User: The target is an HxlR family transcriptional regulator from Terriglobus roseus, possibly just one domain, and the binder is an antibody Fv.

Target: MPVDRKRFSSCPIERTLAVLSGRWKAVVVLNLFSGSKRYSDLLRHATGVTERVLTQVLRELEEDGVVQKTDGFWRLTELGFNLIAAMNGLLAWGVQHANALPER

Starting Fv: VH: EVQLVQSGAEVKKPGESLKISCKGSGYTFTGDYMHWVRQAPGQRLEWMGSIDELNGKTAYNQKFKDRFVFSLDTSVSTAYLQISSLKAEDTAVYYCARPGGDPSAYWGQGTTVTVSS VL: DIQMTQSPSSVSASVGDRVTITCSASQGIGLILNWYQQKPGKAPKLLIYHASNLASGVPSRFSGSGSGTDFTLTISSLQPEDFATYYCQYFYSKLWTFGGGTKLEIK

The predicted pose of the binder on its target:
């Protein structure tokens, strides 16, 4: 039997969080905003990620239609580019409230 | 190594046309966007727009929507900037540049265009 | 459209001085900001990527900081080869925006 396609919550914020959930999905998307990258470039820039985790992150982002691979390079799709405003909003909130959310 | 090599300097008269080439090597020419940047003598860098190497879709800075056309020939890994109805204010250095790889961006050497009456 | 405002537009300084150049975005851009150095007749050279990361081969006297809307390039002790024009850039792969530039001149 074919595996069911991933389904998202009818709640918009849960839908967005499902796309970006986990430590490394946001990191990978941010690295691709500046341009396409080879797997080895992403592995190097995401300090501390393992190959197994990075491979899974890229697979999930590709399954969600956020990234695509062309000729050995990963890049954002149009859907992936549409995340930029939302991600910048989250970063702005984190910066604004850094005193309440101190670094470890 | 990624390289972007541009065609040579051009000297033109007002009303003429020209086509600048930017040939890429050391990467797969369909993986990202090619950007065009203009710099008039003594002036700031101006982003002109970009073209998606994969599908030819363009995005132009509003200032450059008229008379400036980006195109590609992927069979020879080359991007083109065509300028029609040249004006004296088109005198500038024109750069191609692309993101990707490490570091994040690669620049061509620039093509100097002089439009004089 | 995102606009980048650089200040100052020019600065006169002496070798050994500490110089700070700022760049402000019209809306939040996270960390998607590069700094470039450009010398006359040359293509821009990448100094700092993702706001704070030093590009390969760039001396450690250069540093970048900031996130969101406000960004800073600092040169801790100017050297003769640092007199150039500096640009910030919002750079995602599809669309770029440059600041107006800061010309750093020897006093």
């Amino acid at each position: 039997m074919p595996v069911d396609r991933k389904r998202f919550s009818s709640c918009p914020i849960e839908r967005t969080l499902a796309v970006l959930s986990g430590r490394w999905k946001a990191v990978v998307v941010l690295n691709l905003f500046s341009g396409s990258k080879r797997y080895s470039d992403l592995l190097r820039h995401a300090t501390g990620v393992t190959e197994r985790v990075l491979t899974q992150v890229l697979r999930e982002l590709e399954e969600d239609g956020v990234v695509q691979k062309t000729d050995g390079f990963w890049r954002l799709t149009e859907l992936g580019f549409n995340l930029i405003a939302a991600m910048n909003g989250l970063l702005a909130w984190g910066v604004q409230h850094a005193n309440a959310l101190p670094e470890r | 190594e990624v390289q972007l090599v541009q065609s040579g300097a051009e000297v033109k008269k007002p009303g003429e046309s020209l086509k600048i080439s930017c040939k890429g090597s050391g990467y797969t020419f369909t993986g990202d966007y090619m950007h065009w940047v203009r710099q008039a003598p003594g002036q700031r860098l101006e982003w002109m727009g970009s073209i998606d190497e994969l599908n030819g879709k363009t995005a132009y800075n509003q200032k450059f929507k008229d008379r400036f056309v980006f195109s590609l020939d992927t069979s020879v890994s080359t991007a083109y900037l065509q300028i029609s109805s040249l004006k004296a204010e088109d005198t500038a250095v024109y750069y191609c540049a692309r993101p990707g790889g490490d570091p994040s961006a690669y620049w061509g050497q620039g093509t100097t265009v002089t439009v004089s009456s | 459209d995102i606009q980048m405002t650089q200040s100052p537009s020019s600065v006169s300084a002496s070798v050994g001085d500490r110089v700070t150049i700022t760049c402000s975005a019209s809306q939040g851009i996270g960390l998607i900001l590069n700094w470039y150095q450009q010398k006359p007749g040359k293509a821009p050279k990448l100094l700092i990527y993702h706001a704070s990361n030093l590009a390969s081969g760039v001396p450690s006297r250069f540093s970048g900081s900031g996130s969101g809307t406000d960004f800073t390039l600092t040169i801790s002790s100017l050297q003769p080869e640092d007199f150039a024009t500096y640009y910030c850039q919002y750079f995602y792969s599809k669309l770029w925006t440059f600041g107006g530039g800061t010309k750093l001149e020897i006093k």

What is the site like?

Advisor: It spans helices, strands and loops, mixing hydrophobic side chains such as F33, F81 and I84 with charged ones such as D41, R75 and E78. Numbering is sequential along each chain; binder residues carry VH or VL, and the others are the target's. All structures and binding effects here are predictions and may be mistaken.

User: What do VH D52N and P99V do to the starting design?

Advisor: Computed binding goes down. In the parent, VH D52 forms a salt bridge with R75 and VH P99 rests against G35. Asparagine lacks the charge for that bridge, but the variant has no reliable pose, so the cause is uncertain.

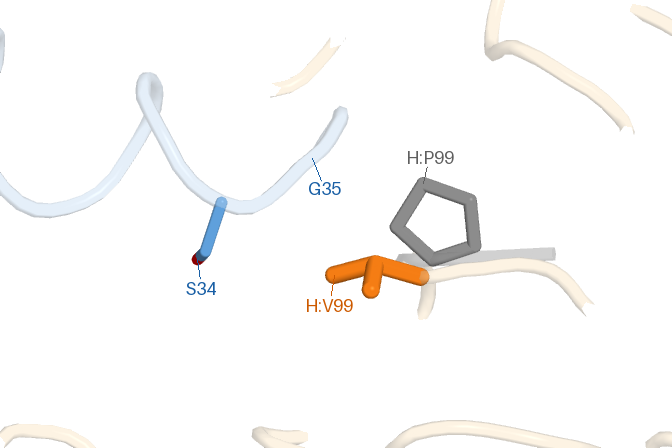
VH P99V is overlaid on the parent's pose near S34 and G35, with old side chain gray, new orange and target blue. Throughout, dashed lines are the polar contacts of just the one model drawn; the description keeps to bonds found in a majority of the models.

User: And VH P103Y with VL F91Q?

Advisor: The modelled interface improves, making this the new parent. Where proline made no steady contact, VH Y103 hydrogen-bonds to N31 and lies against K37, D41 and H45. VL Q91 keeps the contact with S34 and adds a hydrogen bond to its backbone. Both plausibly suit this polar patch. Meanwhile, VH G101 switches its backbone bond from S36 to R38, and VH D102 loses its salt bridge with R44.

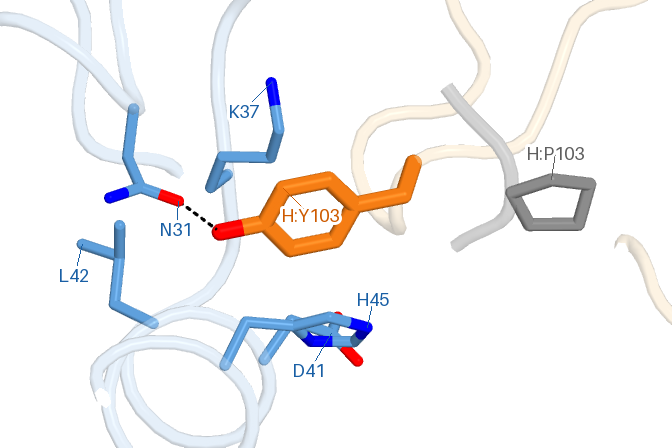
VH P103Y is shown with N31, K37, D41, L42 and H45.

User: What about VH T28A and G101K?

Advisor: This is a much poorer predicted binder, with no dependable pose. VH T28 touched D71, and VH G101 bonded to the R38 backbone. Glycine may allow a close approach that a long side chain obstructs.

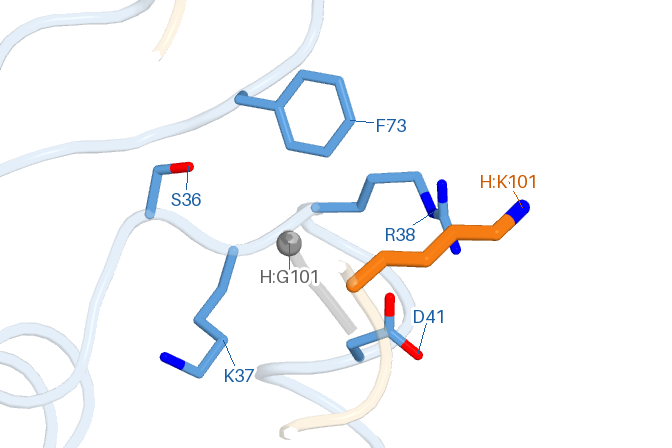
VH G101K is overlaid on the parent's pose near K37, R38 and D41.

User: VH G101L with VL Y92F?

Advisor: The predicted effect is strongly negative, and the pose is unresolved. VL Y92 lay against F33, F81 and I84, and phenylalanine keeps its ring, so suspicion leans toward replacing the glycine.

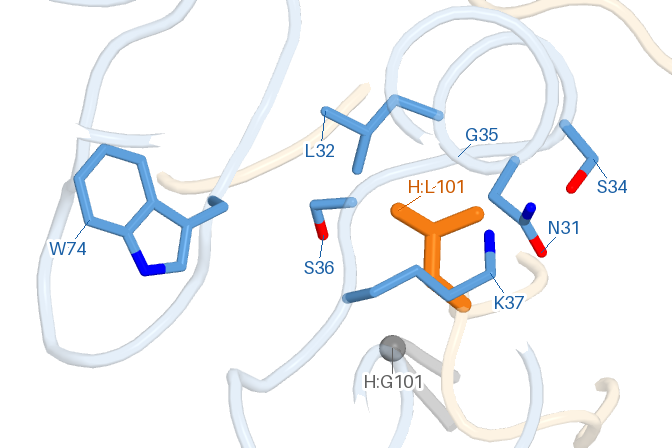
VH G101L is overlaid on the parent's pose near G35, S36 and K37.

User: How do VH D52S and D102E fare?

Advisor: Computed binding falls sharply, and no trustworthy pose emerges. VH D102 only grazed the target, whereas VH D52 paired with R75, so losing that charge is a plausible cause.

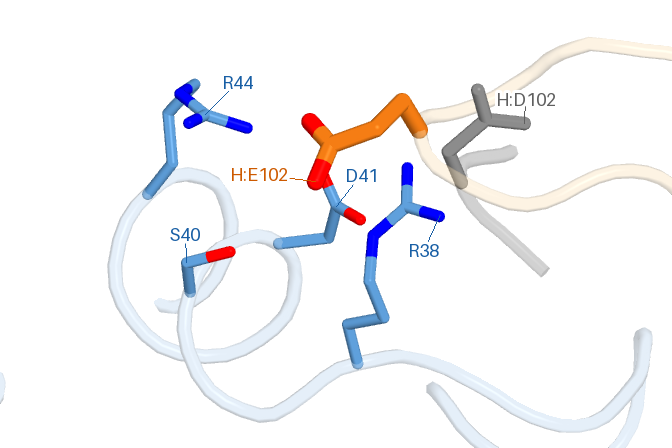
VH D102E is overlaid on the parent's pose near R38, D41 and R44.

User: VH L54I and D102N?

Advisor: The pair is expected to hurt. VH I54 keeps leucine's contact with R75 and adds T70, while VH N102 stays marginal. The backbone bond from VH G101 to R38 disappears, which may explain the decline.

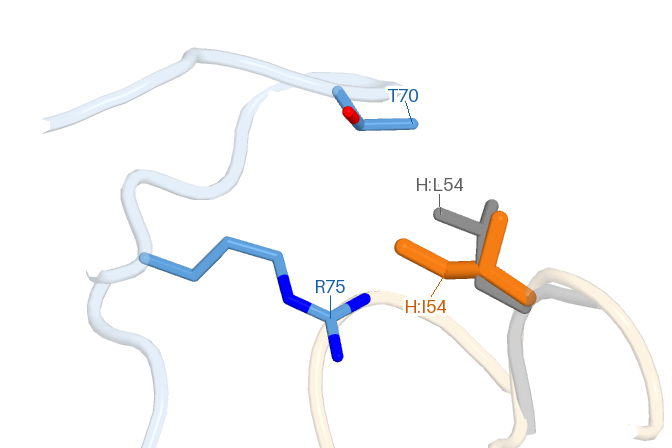
VH L54I is shown with T70 and R75, the parent overlaid on the new pose.

User: What happens with VH T28S and G31Y?

Advisor: The result is a better predicted binder and becomes the parent. VH S28 hydrogen-bonds to D71, which threonine only touched. VH Y31 retains the backbone bond to S36 and adds packing against S36 and F73. These gains seem to outweigh lost contacts with G35 and a lost bond from VH D32 to S36.

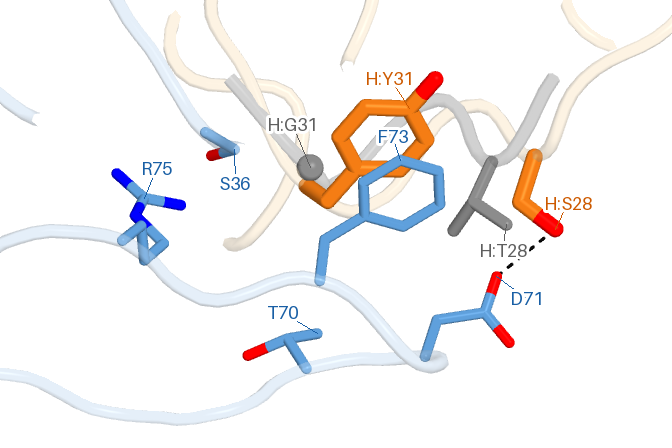
VH G31Y and T28S are shown with S36, D71 and F73.

User: VH Y103R with VL Y92F?

Advisor: The modelled interface deteriorates badly, leaving no reliable pose. VL Y92 touched F81 and I84, while VH Y103 sat among N31, K37, D41 and H45. Flexible, charged arginine may be a poor substitute for that ring, though neither change is isolated.

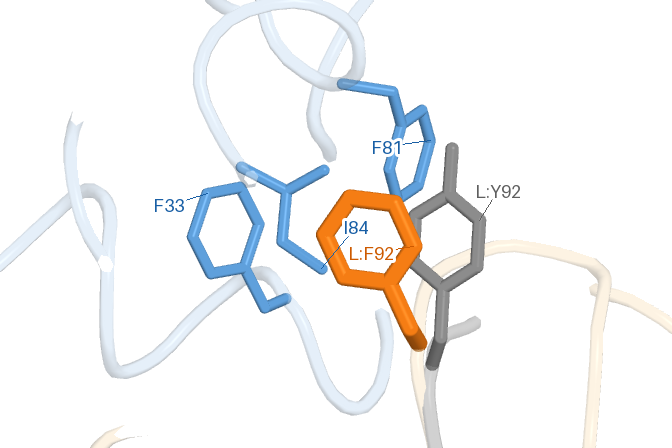
VL Y92F is overlaid on the parent's pose near F33, F81 and I84.

User: VH Y33W with VL L31K and Y90F?

Advisor: The predicted effect is negative. VH W33 loses the hydrogen bond tyrosine made to R75, and both VL positions lose their faint contacts. The backbone bond from VL G28 to N88 also goes, so the cost may be shared.

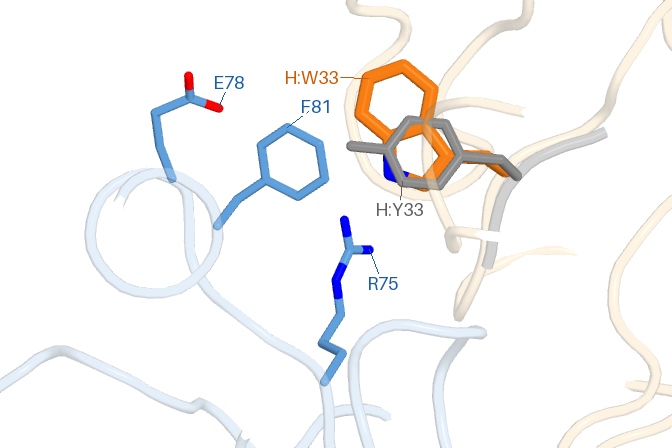
VH Y33W is shown with R75, E78 and F81.

User: What about VH Y103E and VL Q91N?

Advisor: Computed binding drops steeply. VH E103 holds none of tyrosine's contacts, perhaps partly because D41 repels it. VL N91 loses the bond to the S34 backbone, suggesting that its shorter side chain cannot reach.

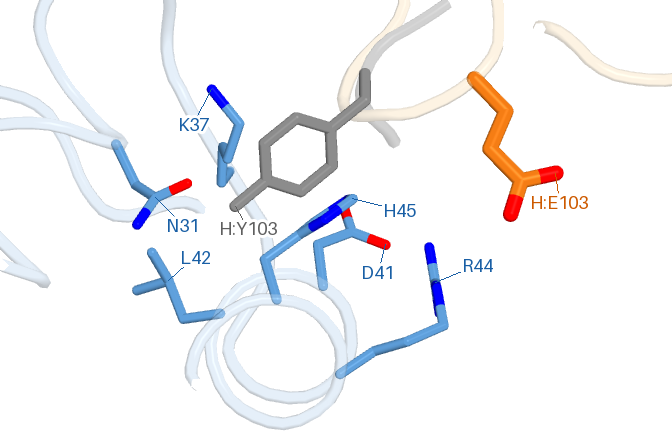
VH Y103E is shown with N31, K37, D41 and H45.

User: VH D32N and L54M?

Advisor: These are expected to hurt considerably. Yet VH N32 still bonds to the S36 backbone, and VH M54 still lies against R75. VL H50 loses touch with N31, but the contacts hardly explain so large a drop.

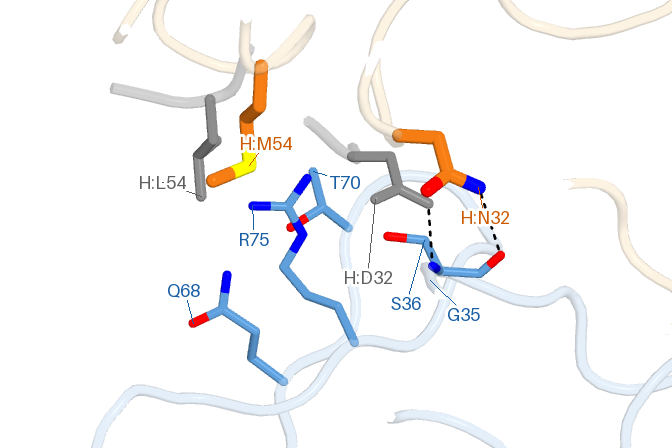
VH L54M and D32N are shown with G35, S36 and R75.

User: VH D52Y with VL I29S?

Advisor: This makes a poorer predicted binder. VH Y52 trades the salt bridge for a hydrogen bond and packing with R75, while VH Y33 and VH L54 lose their hold on that arginine. VL S29 skims N88, as isoleucine did. A neutral ring seems unable to replace the charge.

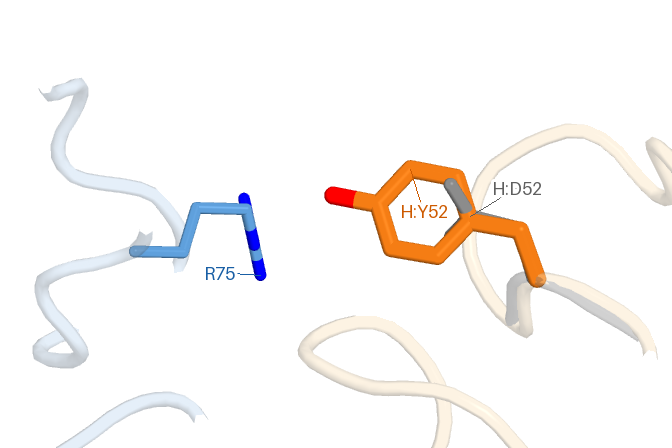
VH D52Y is shown with R75.

User: And VL G30L with Y92S?

Advisor: Computed binding goes up, and both changes carry forward. VL L30 keeps glycine's backbone bond to N88 and adds packing against the target's L30, F33, I84, M87, N88 and L91. VL S92 retains F81 but gives up I84. Leucine covering this largely hydrophobic surface is the likely gain, although the two changes are not separated.

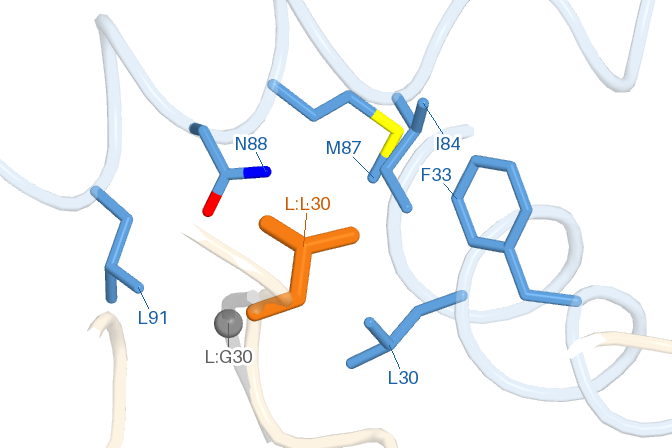
VL G30L is shown with the target's L30, F33, I84, M87, N88 and L91.

User: VH A105I with VL I29T and I32T?

Advisor: The predicted effect is positive, so this becomes the parent. The contacts offer little explanation: VH position 105 makes no steady contact either way, VL T29 loses a backbone bond to N88, and VL T32 touches F33 and S34 as before. Elsewhere, VH Y31 gains T70, while VH Y33 loses its bond to R75.

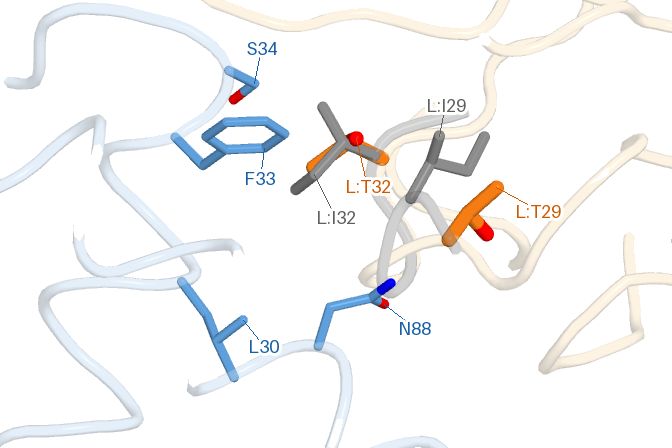
VL I32T and I29T are shown with F33, S34 and N88.

User: VH G101L with Y103N?

Advisor: The modelled interface deteriorates greatly. VH L101 packs against K37, R38 and F73 but forfeits the backbone bond to R38. VH N103 offers a hydrogen bond to K37 in place of tyrosine's broad contact. The new contacts apparently cannot make up for the old.

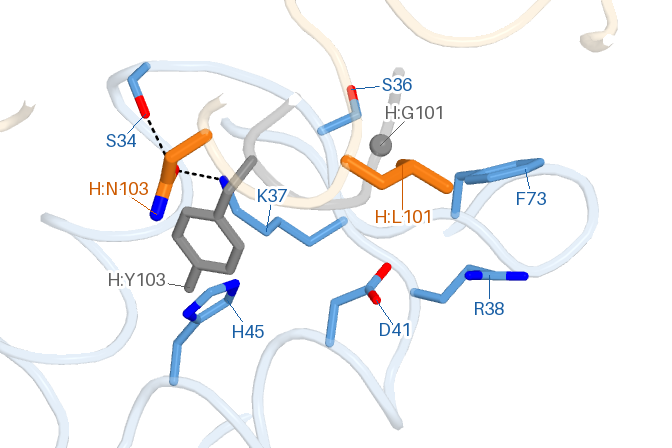
VH Y103N and G101L are shown with K37, R38, D41, H45 and F73.

User: VH D32H and Y103H, plus VL Y49S?

Advisor: This is a far poorer predicted binder, without a credible pose. In the parent, these positions hydrogen-bond to S36, N31 and H45 respectively. Both tyrosines also pack against H45, so smaller replacements may leave it uncovered.

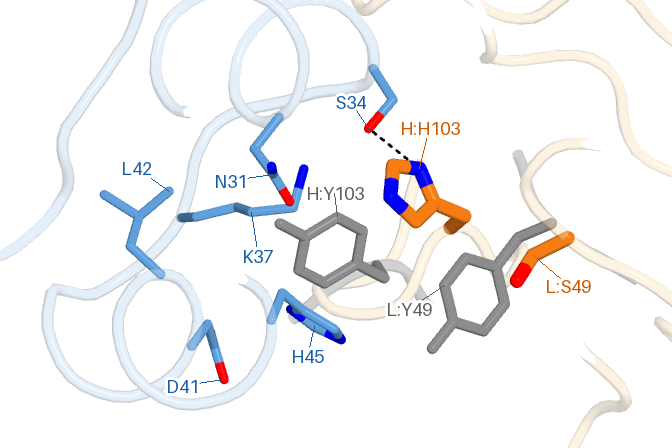
VH Y103H and VL Y49S are shown with N31, K37, D41 and H45.

User: VH D52G and L54Y, with VL Y90G?

Advisor: Computed binding goes down a long way. VH Y54 adds a hydrogen bond to its packing with R75, but the glycines give up the R75 salt bridge and the contact with F33. VL Q91 also loses its bond to S34, so both chains probably suffer.

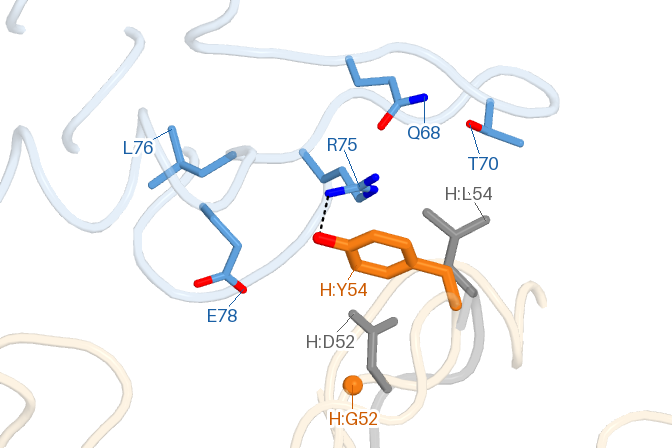
VH L54Y and D52G are shown with T70, R75 and E78.

User: VH D102Y with VL Y90F?

Advisor: The pair is expected to hurt. VH Y102 packs against D41, R44 and H45, where aspartate made only glancing contacts, and VL F90 keeps F33. However, VH G101 loses its bond to R38 and VH Y103 loses D41, suggesting that the loop is displaced.

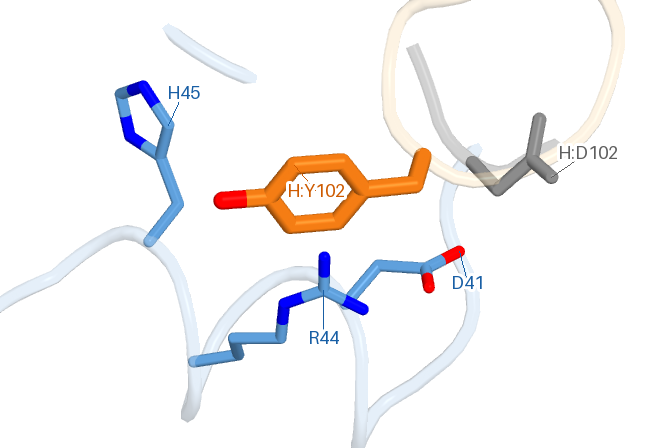
VH D102Y is shown with D41, R44 and H45.

User: Which design comes out best?

Advisor: The one carrying VH T28S, G31Y, P103Y and A105I with VL I29T, G30L, I32T, F91Q and Y92S. It is a far better predicted binder than the start, with a confidently modelled interface.

Final Fv: VH: EVQLVQSGAEVKKPGESLKISCKGSGYSFTYDYMHWVRQAPGQRLEWMGSIDELNGKTAYNQKFKDRFVFSLDTSVSTAYLQISSLKAEDTAVYYCARPGGDYSIYWGQGTTVTVSS VL: DIQMTQSPSSVSASVGDRVTITCSASQGTLLTLNWYQQKPGKAPKLLIYHASNLASGVPSRFSGSGSGTDFTLTISSLQPEDFATYYCQYQSSKLWTFGGGTKLEIK

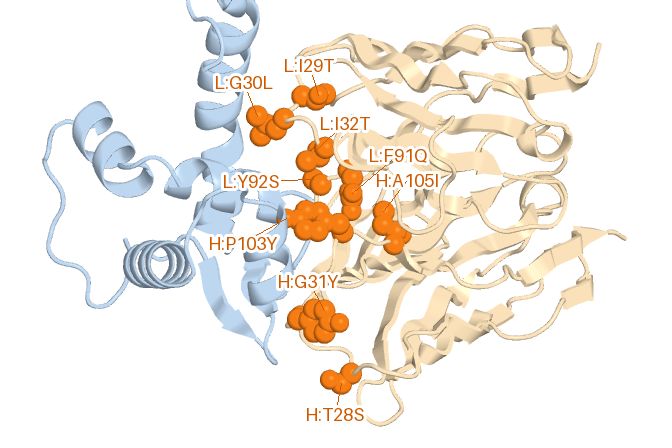
The final complex shows the target in pale blue, the binder in pale orange and the changed side chains as orange spheres.

User: What does this target want from a binder?

Advisor: The predictions favor tyrosine at VH 103 against N31, K37, D41 and H45, glycine at VH 101 beside the R38 backbone, and aspartate at VH 52 opposite R75. Every variant replacing one of these fares worse, though always alongside other changes.

The favored design also places leucine at VL 30 against I84 and N88, and an aromatic ring at VH 31 against F73. Polar side chains supply hydrogen bonds: VL Q91 to the S34 backbone, VH D32 to S36, VH S28 and VH T30 to D71, and VL Y49 to H45. VL K94 pairs with E78.

The predictions argue against bulk at VH 101, neutralizing VH 52, shortening VL Q91, and adding contacts at VH 54 or VH 102 at the expense of their neighbours.